A nanobody at the acidic, leucine-bearing face of an integron gene cassette protein

The target is an integron gene cassette protein from Paenibacillus, possibly one domain of it, and the binder is a nanobody. Structures and binding effects alike are computed here; none has been measured.

Target sequence: MEKIKAIKTELGEIHGRDAIFLDDIQFNYQKNEVKLIGEINGLLCTESDDDEFIGYELLFKKVYYFNMIELDVSLQMFDNPYNESSSFGEIFNTKILRDIKNARDLELKQYVIYTYDDVFVIACQEFELRLKK
Starting nanobody sequence: EVQLVESGGGLVQAGGSLRLFCAASGFTLSGYSVAWLRQAPGKRREWVALIFPLGRKNYADSVKDRFTISRDNAKNTVSLQMNSLKPEDTAIYFCARFKGREKNLWGQGTQVTVSS

Computed backbone of the complex, before any changes:
């Protein structure tokens, strides 16, 4: 079974379906980047002093795999949903990562992001979270 | 008026149990997610437990297997059963409701004190 580890951000861990909202997705094809833009419910973050919604930009760099599935469709398609307690996690020991390593000799990281409406699975070099206060 | 009111706090010895209640008035709680949070003096607010509208539950690692969150939609309440209490569980406990991007609502809190 693939293992998921919650990402600790500057807001700590982000928990639950009601925590991350998506307003826009921006692709930069020339740089192989994907940016998610929206708001995070600060109340559902383990290390946030803010109990209101916090604007964010979440940038994934050097993206080699990007998958978006509407949340309710994903729950029908998969017997073992990734979101046990966290909205933003890293997935280890995946076929996607092994296939990328075999094809390109690259060591990447794989992330899962549960938003209110959609689930994202992304394999990339790194991410950068920027909060808009 | 729309509000949440916490109750059930008090003084308890280490190893004891206590049950907190979160009662909603002015709205129906059944469509909302509800969280319990706590804050000890001089410390940051700590997330404790979460229950979704359909009953799925999440817990902070520090309380997992000791605390149980439950909802009773007929009584318009959510509760937190706290077992095997430790002095580090001492805090003011708040409940909060949330749904989508509606403004969060939370109460005034109830004090829990665990003596050694």
């Amino acid at each position: 079974m693939e293992k998921i580890k919650a990402i600790k951000t500057e807001l700590g861990e982000i928990h639950g379906r009601d925590a991350i909202f998506l307003d826009d997705i921006q692709f930069n094809y020339q740089k192989n980047e994907v940016k998610l833009i929206g708001e995070i419910n600060g109340l559902l973050c383990t290390e946030s002093d803010d109990d209101e919604f916090i604007g964010y930009e979440l940038l994934f760099k050097k993206v080699y795999y990007f998958n978006m599935i509407e949340l309710d469709v994903s729950l029908q398609m998969f017997d073992n949903p990734y979101n046990e307690s966290s909205s933003f996690g890293e997935i280890f020991n995946t076929k996607i990562l092994r296939d990328i390593k075999n094809a390109r000799d690259l060591e990447l990281k794989q992330y899962v992001i549960y938003t209110y409406d959609d689930v994202f699975v992304i394999a990339c070099q790194e991410f950068e979270l920027r909060l808009k206060k | 008026e729309v509000q949440l009111v916490e109750s059930g706090g008090g003084l308890v010895q280490a190893g004891g149990s206590l049950r907190l209640f979160c009662a909603a008035s002015g709205f129906t709680l059944s469509g909302y997610s509800v969280a319990w949070l706590r804050q000890a003096p001089g410390k940051r607010r700590e997330w404790v437990a979460l229950i979704f509208p359909l009953g799925r539950k999440n817990y902070a690692d520090s309380v997992k297997d000791r605390f149980t969150i439950s909802r009773d939609n007929a009584k318009n309440t959510v509760s937190l059963q706290m077992n095997s209490l430790k002095p580090e569980d001492t805090a003011i406990y708040f409940c909060a409701r949330f749904k989508g991007r509606e403004k969060n609502l939370w109460g005034q809190g109830t004090q829990v004190t665990v003596s050694s």

Residues are numbered sequentially along each chain as shown, so nanobody numbers may differ from standard antibody schemes.

The site on the target combines a greasy patch with many acids. Leu43 and Leu44 sit in a loop at its center, with Phe21 and Phe53 on neighboring strands. Around them lie Asp18, Asp23, Glu39, Asp49, Asp51 and Glu52. His15 and Gly16 form one edge, next to Asn83, Glu84 and Ser85, and Tyr116 lies in another loop.

In the starting model, the binder's CDR3 covers much of this ground. Its Phe98 rests on target Asp18, Leu43 and Leu44, its Arg101 pairs with Asp23 and Glu39, and its Asn104 hydrogen-bonds to Asn41 and the backbone of Asp51. From CDR2, Leu50 touches Leu44, Phe52 touches Gly16, and Arg56 pairs with Glu84. Ser33 in CDR1 hydrogen-bonds to Asp18. Framework residues Leu37, Arg44, Arg45, Trp47 and Trp106 fill in around the leucines and acids.

Each design below changes the parent, meaning the best-predicted design at that point. A mutation is carried forward only if it is predicted to improve on the parent.

Design 1. R101Q, in CDR3, is predicted to weaken binding severely, and the parent stays. In the parent, Arg101 forms salt bridges with target Asp23 and Glu39 while lying against Phe21 and Phe53. Gln101 cannot be placed reliably in the model, so its own contacts cannot be read. Glutamine is polar but uncharged, and the loss of both charge pairs probably accounts for much of the harm.

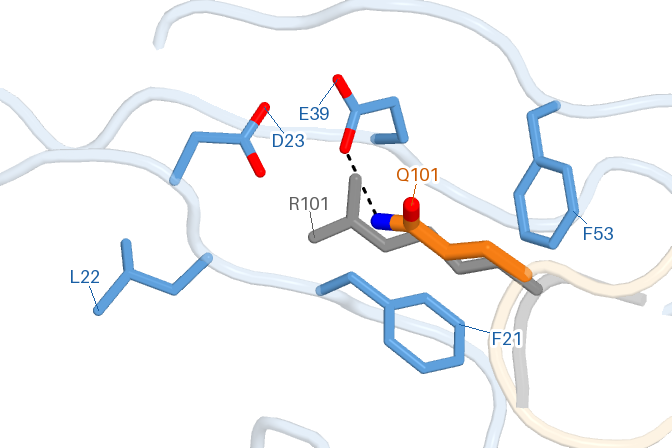
Close-up of R101Q, with the old side chain gray, the new one orange and target residues Phe21, Asp23, Glu39 and Phe53 among those in blue. These views use one predicted model apiece and draw its polar contacts as dashes; the text follows the consensus of the predictions, so the two can differ.

Design 2. R56Y, in CDR2, is predicted to be neutral, so the parent is kept. Arg56 lies against target Glu84 and forms a salt bridge with it. Tyr56 gives that up, and instead its side chain touches Asn83 and hydrogen-bonds to that residue's backbone. The new polar contact may roughly repay the lost charge pair.

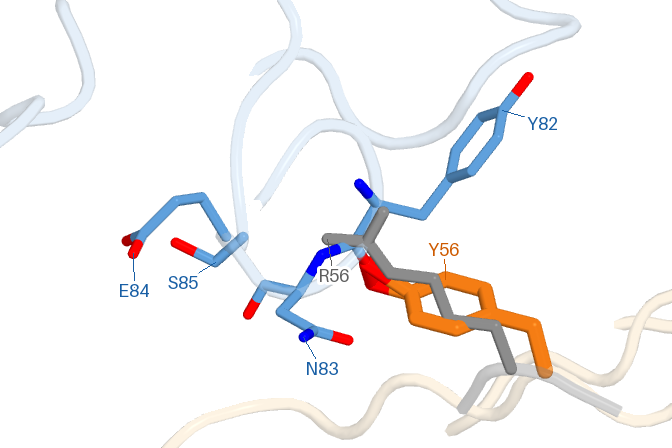
Close-up of R56Y near target residues Asn83 and Glu84.

Design 3. With S33A, in CDR1, no real change in binding is expected, and the parent remains in place. Ser33 hydrogen-bonds to target Asp18, whereas Ala33, lacking a hydroxyl, makes no lasting contact with the target. Arg56 also loses its contacts with Glu84 in this model. The hydrogen bond from Ser33 therefore seems to contribute little, though the contacts alone do not show why both losses are tolerated.

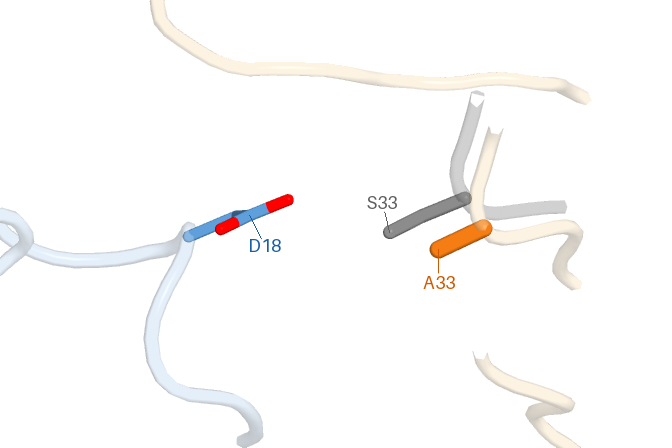
Close-up of S33A near target residue Asp18.

Design 4. R56T + K99D, joining a CDR2 mutation to one in CDR3, is predicted to be neutral as a pair, and the parent is unchanged. Thr56 still touches target Glu84 but, being uncharged, has no salt bridge with it. Residue 99 has no stable partner on the target as either lysine or aspartate. Elsewhere, Arg101 gains a hydrogen bond to the backbone of Leu22 but leaves Phe53, and Ala96 leaves Leu43. The pair does not show what either mutation does alone, but the result fits the idea that the Arg56 charge is dispensable.

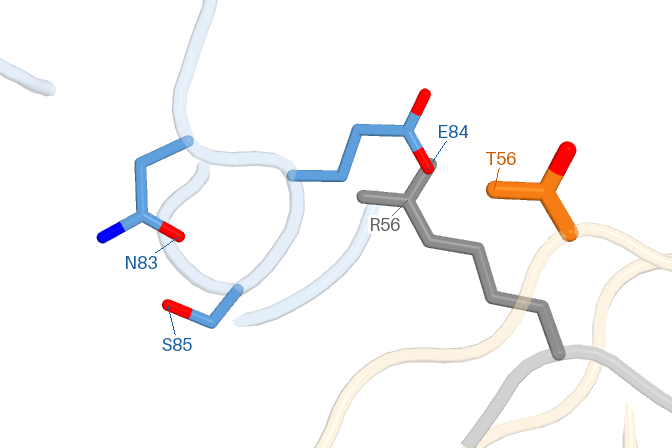
Close-up of R56T near target residues Asn83, Glu84 and Ser85.

Design 5. L50M, in CDR2, is predicted to strengthen binding and becomes the new parent. Leu50 sits against target Leu44, while Met50 lies against Asp18. Around it, Arg45 gains contact with Leu43 and the backbone of Gly100 hydrogen-bonds to Tyr116, although Ala96 loses its contact with Leu43. Methionine is as greasy as leucine but more flexible, which may help it settle here; the contacts do not single out a cause.

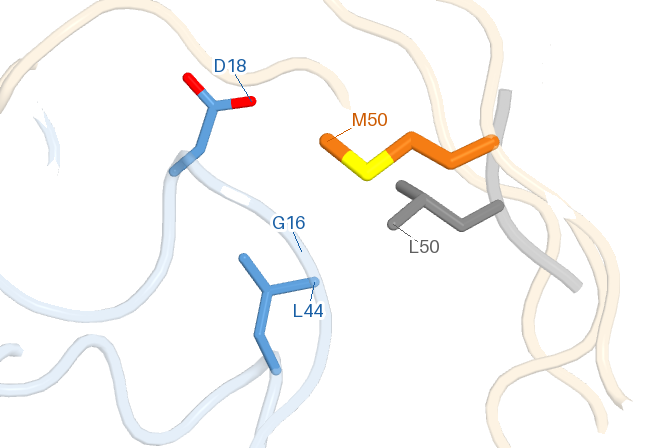
Close-up of L50M near target residues Gly16, Asp18 and Leu44.

Design 6. N104V, in CDR3, is expected to make a weaker binder, so the parent is retained. Asn104 hydrogen-bonds to target Asn41 and to the backbone of Asp51, and it also touches Leu43. Val104 keeps only the contact with Leu43. New contacts from Met50 to Leu44, from Phe52 to Gly16 and from the Gly100 backbone to Asp18 do not make up the difference. The likely reason is that valine's nonpolar side chain cannot form hydrogen bonds.

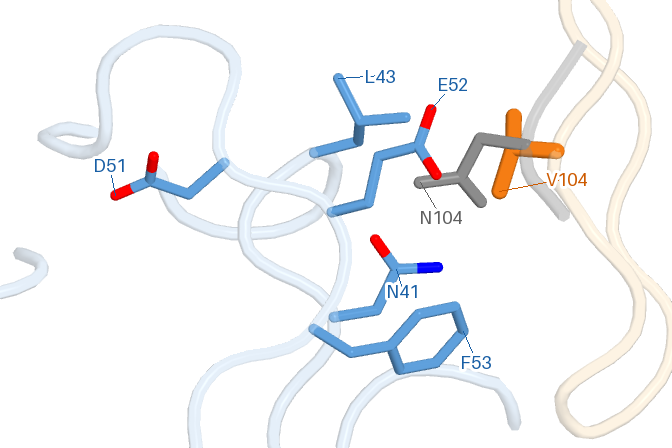
Close-up of N104V near target residues Asn41, Leu43 and Asp51.

Design 7. F98E, in CDR3, is predicted to be strongly deleterious, and the parent stands. Phe98 covers target Leu43 and Leu44 and also touches Asp18. The model gives no dependable position for Glu98, so any replacement contacts are unknown. A negative charge is probably unwelcome beside two leucines and an aspartate.

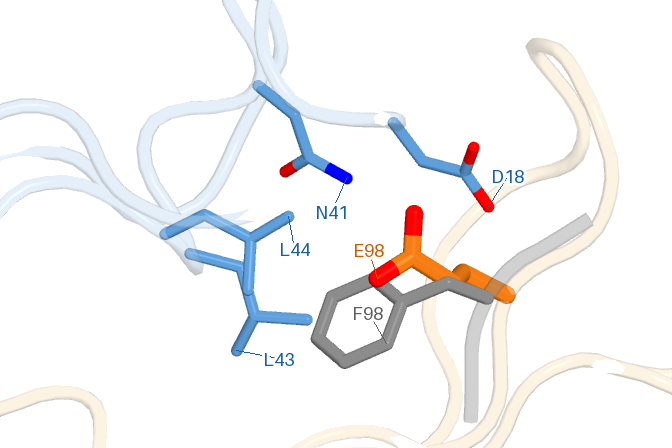
Close-up of F98E near target residues Asp18, Leu43 and Leu44.

Design 8. N104Y is predicted to weaken binding by a large margin, and the parent is not replaced. Tyr104 still hydrogen-bonds to the backbone of target Asp51 and touches both Asp51 and Leu43. The hydrogen bond to Asn41 is gone, however, and neighboring Trp106 no longer rests on Asp51. Tyrosine is much larger than asparagine, and its bulk may disturb this part of the interface.

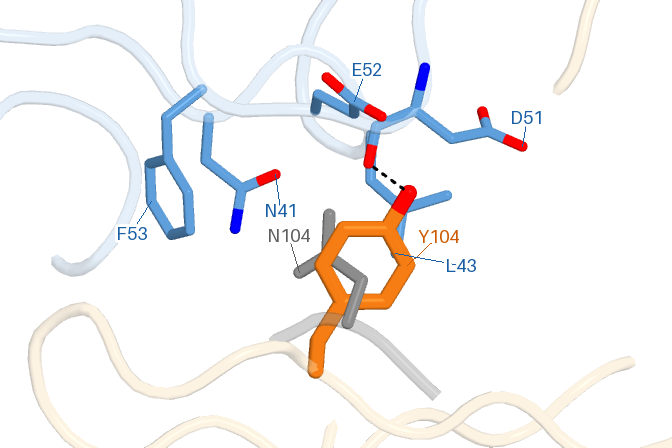
Close-up of N104Y near target residues Asn41, Leu43 and Asp51.

Design 9. Y59F, in CDR2, is expected to leave binding about where it was, and the parent carries on. Tyr59 makes only marginal contact with target Ser85, and Phe59 makes no lasting one. Phe98 additionally reaches Asn41. Removing a hydroxyl probably matters little where the side chain has so slight a role.

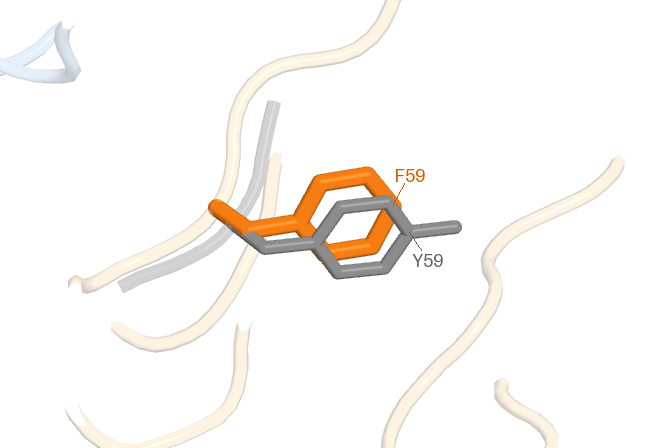
Close-up of Y59F, with no target residue close enough to be drawn.

Design 10. N104W is predicted to be deleterious, leaving the parent as it was. Trp104 spreads over target Asn41, Leu43, Asp51, Glu52 and Phe53, a broader contact than asparagine makes. It forms neither of the parent's hydrogen bonds, to Asn41 and to the backbone of Asp51. Greater aromatic surface apparently does not repay the loss of asparagine's compact polar group.

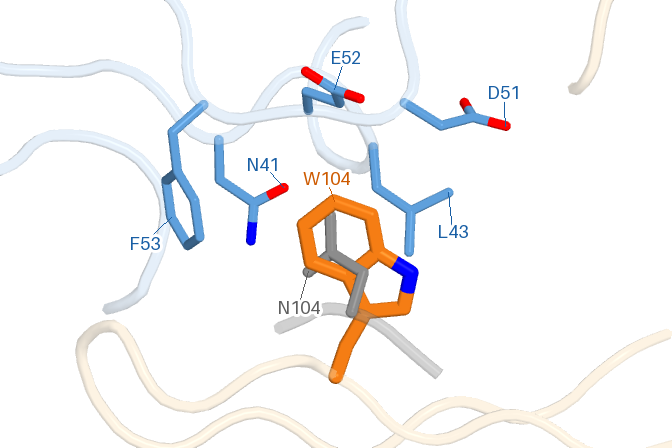
Close-up of N104W near target residues Asn41, Leu43, Asp51, Glu52 and Phe53.

Design 11. S33K is predicted to weaken binding, and the parent holds its place. Lys33 replaces serine's hydrogen bond to target Asp18 with a salt bridge and closer contact. Arg44, Ala96 and Lys103 gain contacts with the backbone of Glu47, with Leu43 and with Glu52, respectively. Against this, Arg45 leaves Leu43, Met50 leaves Asp18, and the Gly100 backbone loses Tyr116. The much larger lysine may gain its charge pair at its neighbors' expense.

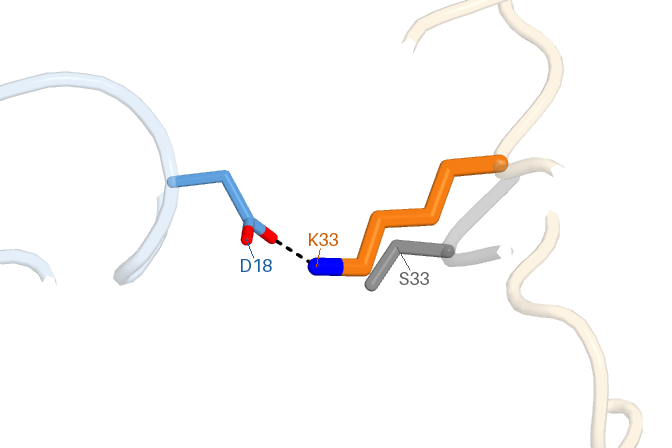
Close-up of S33K near target residue Asp18.

Design 12. A96R + G100D, both in CDR3, is expected to be a weaker binder, and the parent is kept. Arg96 rests more firmly on target Leu43 than Ala96 does. Asp100 retains the backbone hydrogen bond to Tyr116 and adds side-chain contact with it. These contacts do not explain the predicted loss, and the pair does not reveal which mutation is responsible.

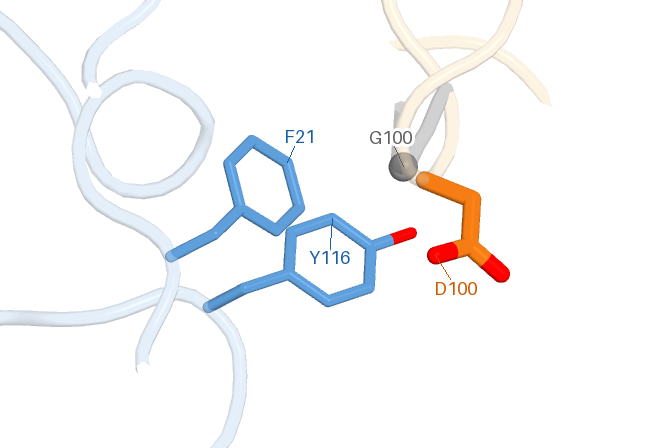
Close-up of G100D near target residues Phe21 and Tyr116.

Design 13. S33T is predicted to be neutral, so the parent does not change. Thr33 preserves the hydrogen bond to target Asp18. Met50 moves its contact from Asp18 to His15, and Phe98 gains contact with Asn41. Threonine has the same hydroxyl as serine and is only slightly larger, which probably explains why it is tolerated.

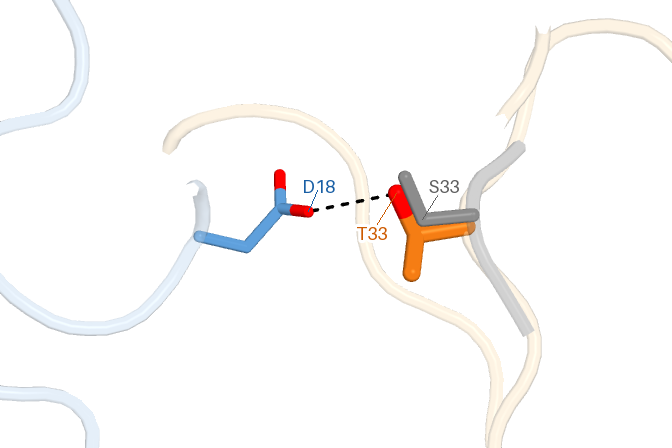
Close-up of S33T near target residue Asp18.

Design 14. F98P is predicted to strengthen binding, and it joins L50M in the new parent. Pro98 touches the same target residues as Phe98, namely Asp18, Leu43 and Leu44, but the binder settles into a shifted position. Ala35 now meets Leu43, Arg44 meets Asp49 and Trp47 meets Thr46. In exchange, Ser33 loses its hydrogen bond to Asp18, Arg44 leaves Glu47 and Arg45 leaves Leu43. Proline is nonpolar but smaller than phenylalanine, so it may keep the greasy contact while allowing a closer fit nearby.

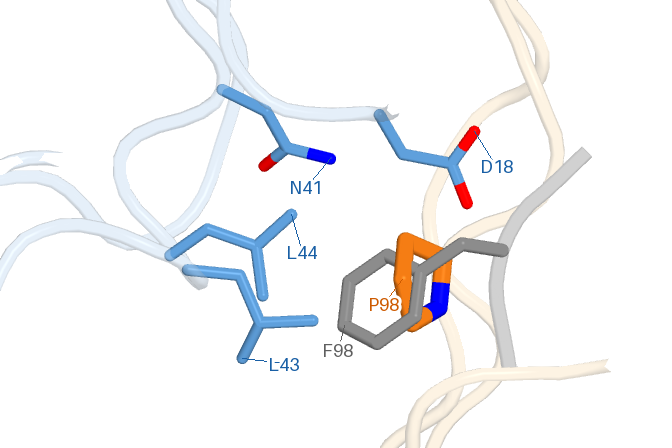
Close-up of F98P near target residues Asp18, Asn41, Leu43 and Leu44.

Design 15. F52L + N58V, both in CDR2, is predicted to be beneficial, and both mutations pass into the new parent. Phe52 touches target His15, Gly16 and Glu84, while Leu52 touches His15 and Asn83. Val58 rests against His15, to which Asn58 hydrogen-bonds. Met50 also reaches His15, and Arg56 hydrogen-bonds to the backbone of Ser85, but Leu54 loses its contacts with Glu84. Compact nonpolar side chains may suit the surface around His15, though the benefit belongs to the pair and cannot be divided.

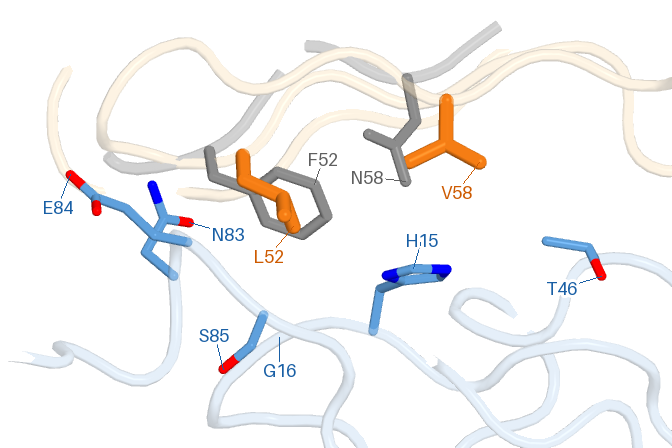
Close-up of F52L + N58V near target residues His15, Gly16, Asn83, Glu84 and Ser85.

Design 16. V58P + P98G, one mutation in CDR2 and one in CDR3, is predicted to weaken binding, and the parent remains. Pro58 still rests against target His15. Gly98 has only faint contact with Asp18, Asn41 and Leu43, and Leu44 is no longer among its partners. Ser33 gains contact with Leu44 and Leu52 with Gly16. Glycine has no side chain to cover the leucines, a plausible source of the loss, but the pair does not isolate it.

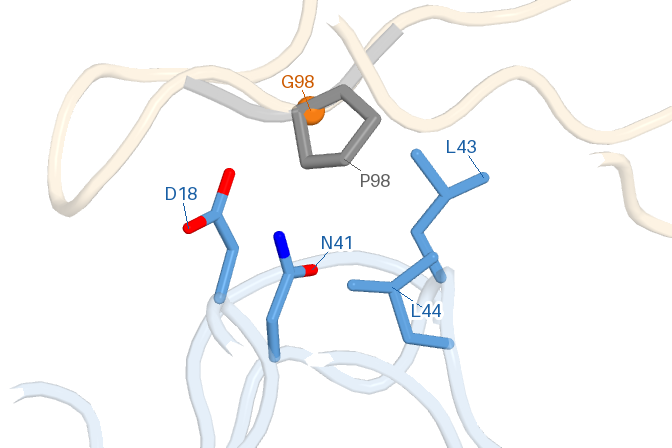
Close-up of P98G near target residues Asp18, Asn41, Leu43 and Leu44.

Design 17. P98F, which restores the original residue in the newer background, is predicted to be strongly deleterious, and the parent is retained. Phe98 touches target Asp18, Leu43 and Leu44, and Asn41 as well. The binder shifts again: Ser33 regains its hydrogen bond to Asp18, but Ala35 and Ala96 leave Leu43, and Arg56 loses a hydrogen bond to His15. The larger aromatic ring may win its own contacts at the cost of the fit around it.

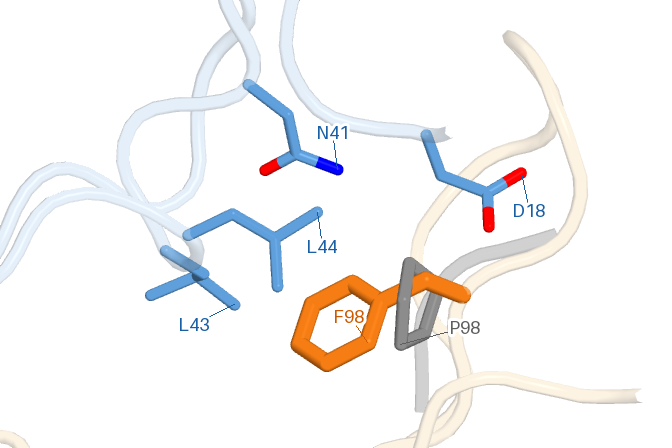
Close-up of P98F near target residues Asp18, Asn41, Leu43 and Leu44.

The best design overall is Design 15, which carries L50M, F98P, F52L and N58V. It is predicted to bind far more strongly than the starting nanobody, and its modelled interface is confident.

Final nanobody sequence: EVQLVESGGGLVQAGGSLRLFCAASGFTLSGYSVAWLRQAPGKRREWVAMILPLGRKVYADSVKDRFTISRDNAKNTVSLQMNSLKPEDTAIYFCARPKGREKNLWGQGTQVTVSS

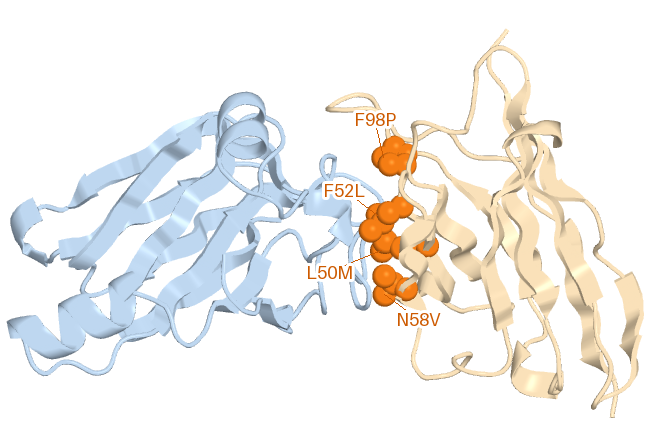
The whole final complex, with the target pale blue, the binder pale orange and the side chains that differ from the start shown as orange spheres.

What this target wants from a binder, as far as these predictions go, is a positive charge, a compact polar group and modest greasy side chains, each in its place. At position 101, the predictions favor arginine, which pairs with target Asp23 and Glu39 beside Phe21 and Phe53; neutral glutamine is a poor substitute. At position 104 they favor asparagine, which hydrogen-bonds to Asn41 and the backbone of Asp51. Valine, tyrosine and tryptophan all fare worse there, so neither greasiness nor aromatic bulk replaces it.

Position 98 faces Asp18, Leu43 and Leu44, and proline is favored over phenylalanine in both backgrounds where the two are compared. Glutamate is best avoided, and glycine is doubtful, having been tried only alongside V58P. Methionine is preferred to leucine at position 50. Leucine at 52 and valine at 58 are favored together near His15, with their separate shares unknown.

Other positions are more forgiving. Position 33 accepts serine, alanine or threonine, but lysine is disfavored despite its salt bridge with Asp18. Position 56 tolerates tyrosine, and threonine when paired with K99D, while Y59F changes little. Combining A96R with G100D is best avoided, although the culprit is unclear. The broader lesson is that a new contact, even a salt bridge, helps only if the surrounding interface keeps its fit.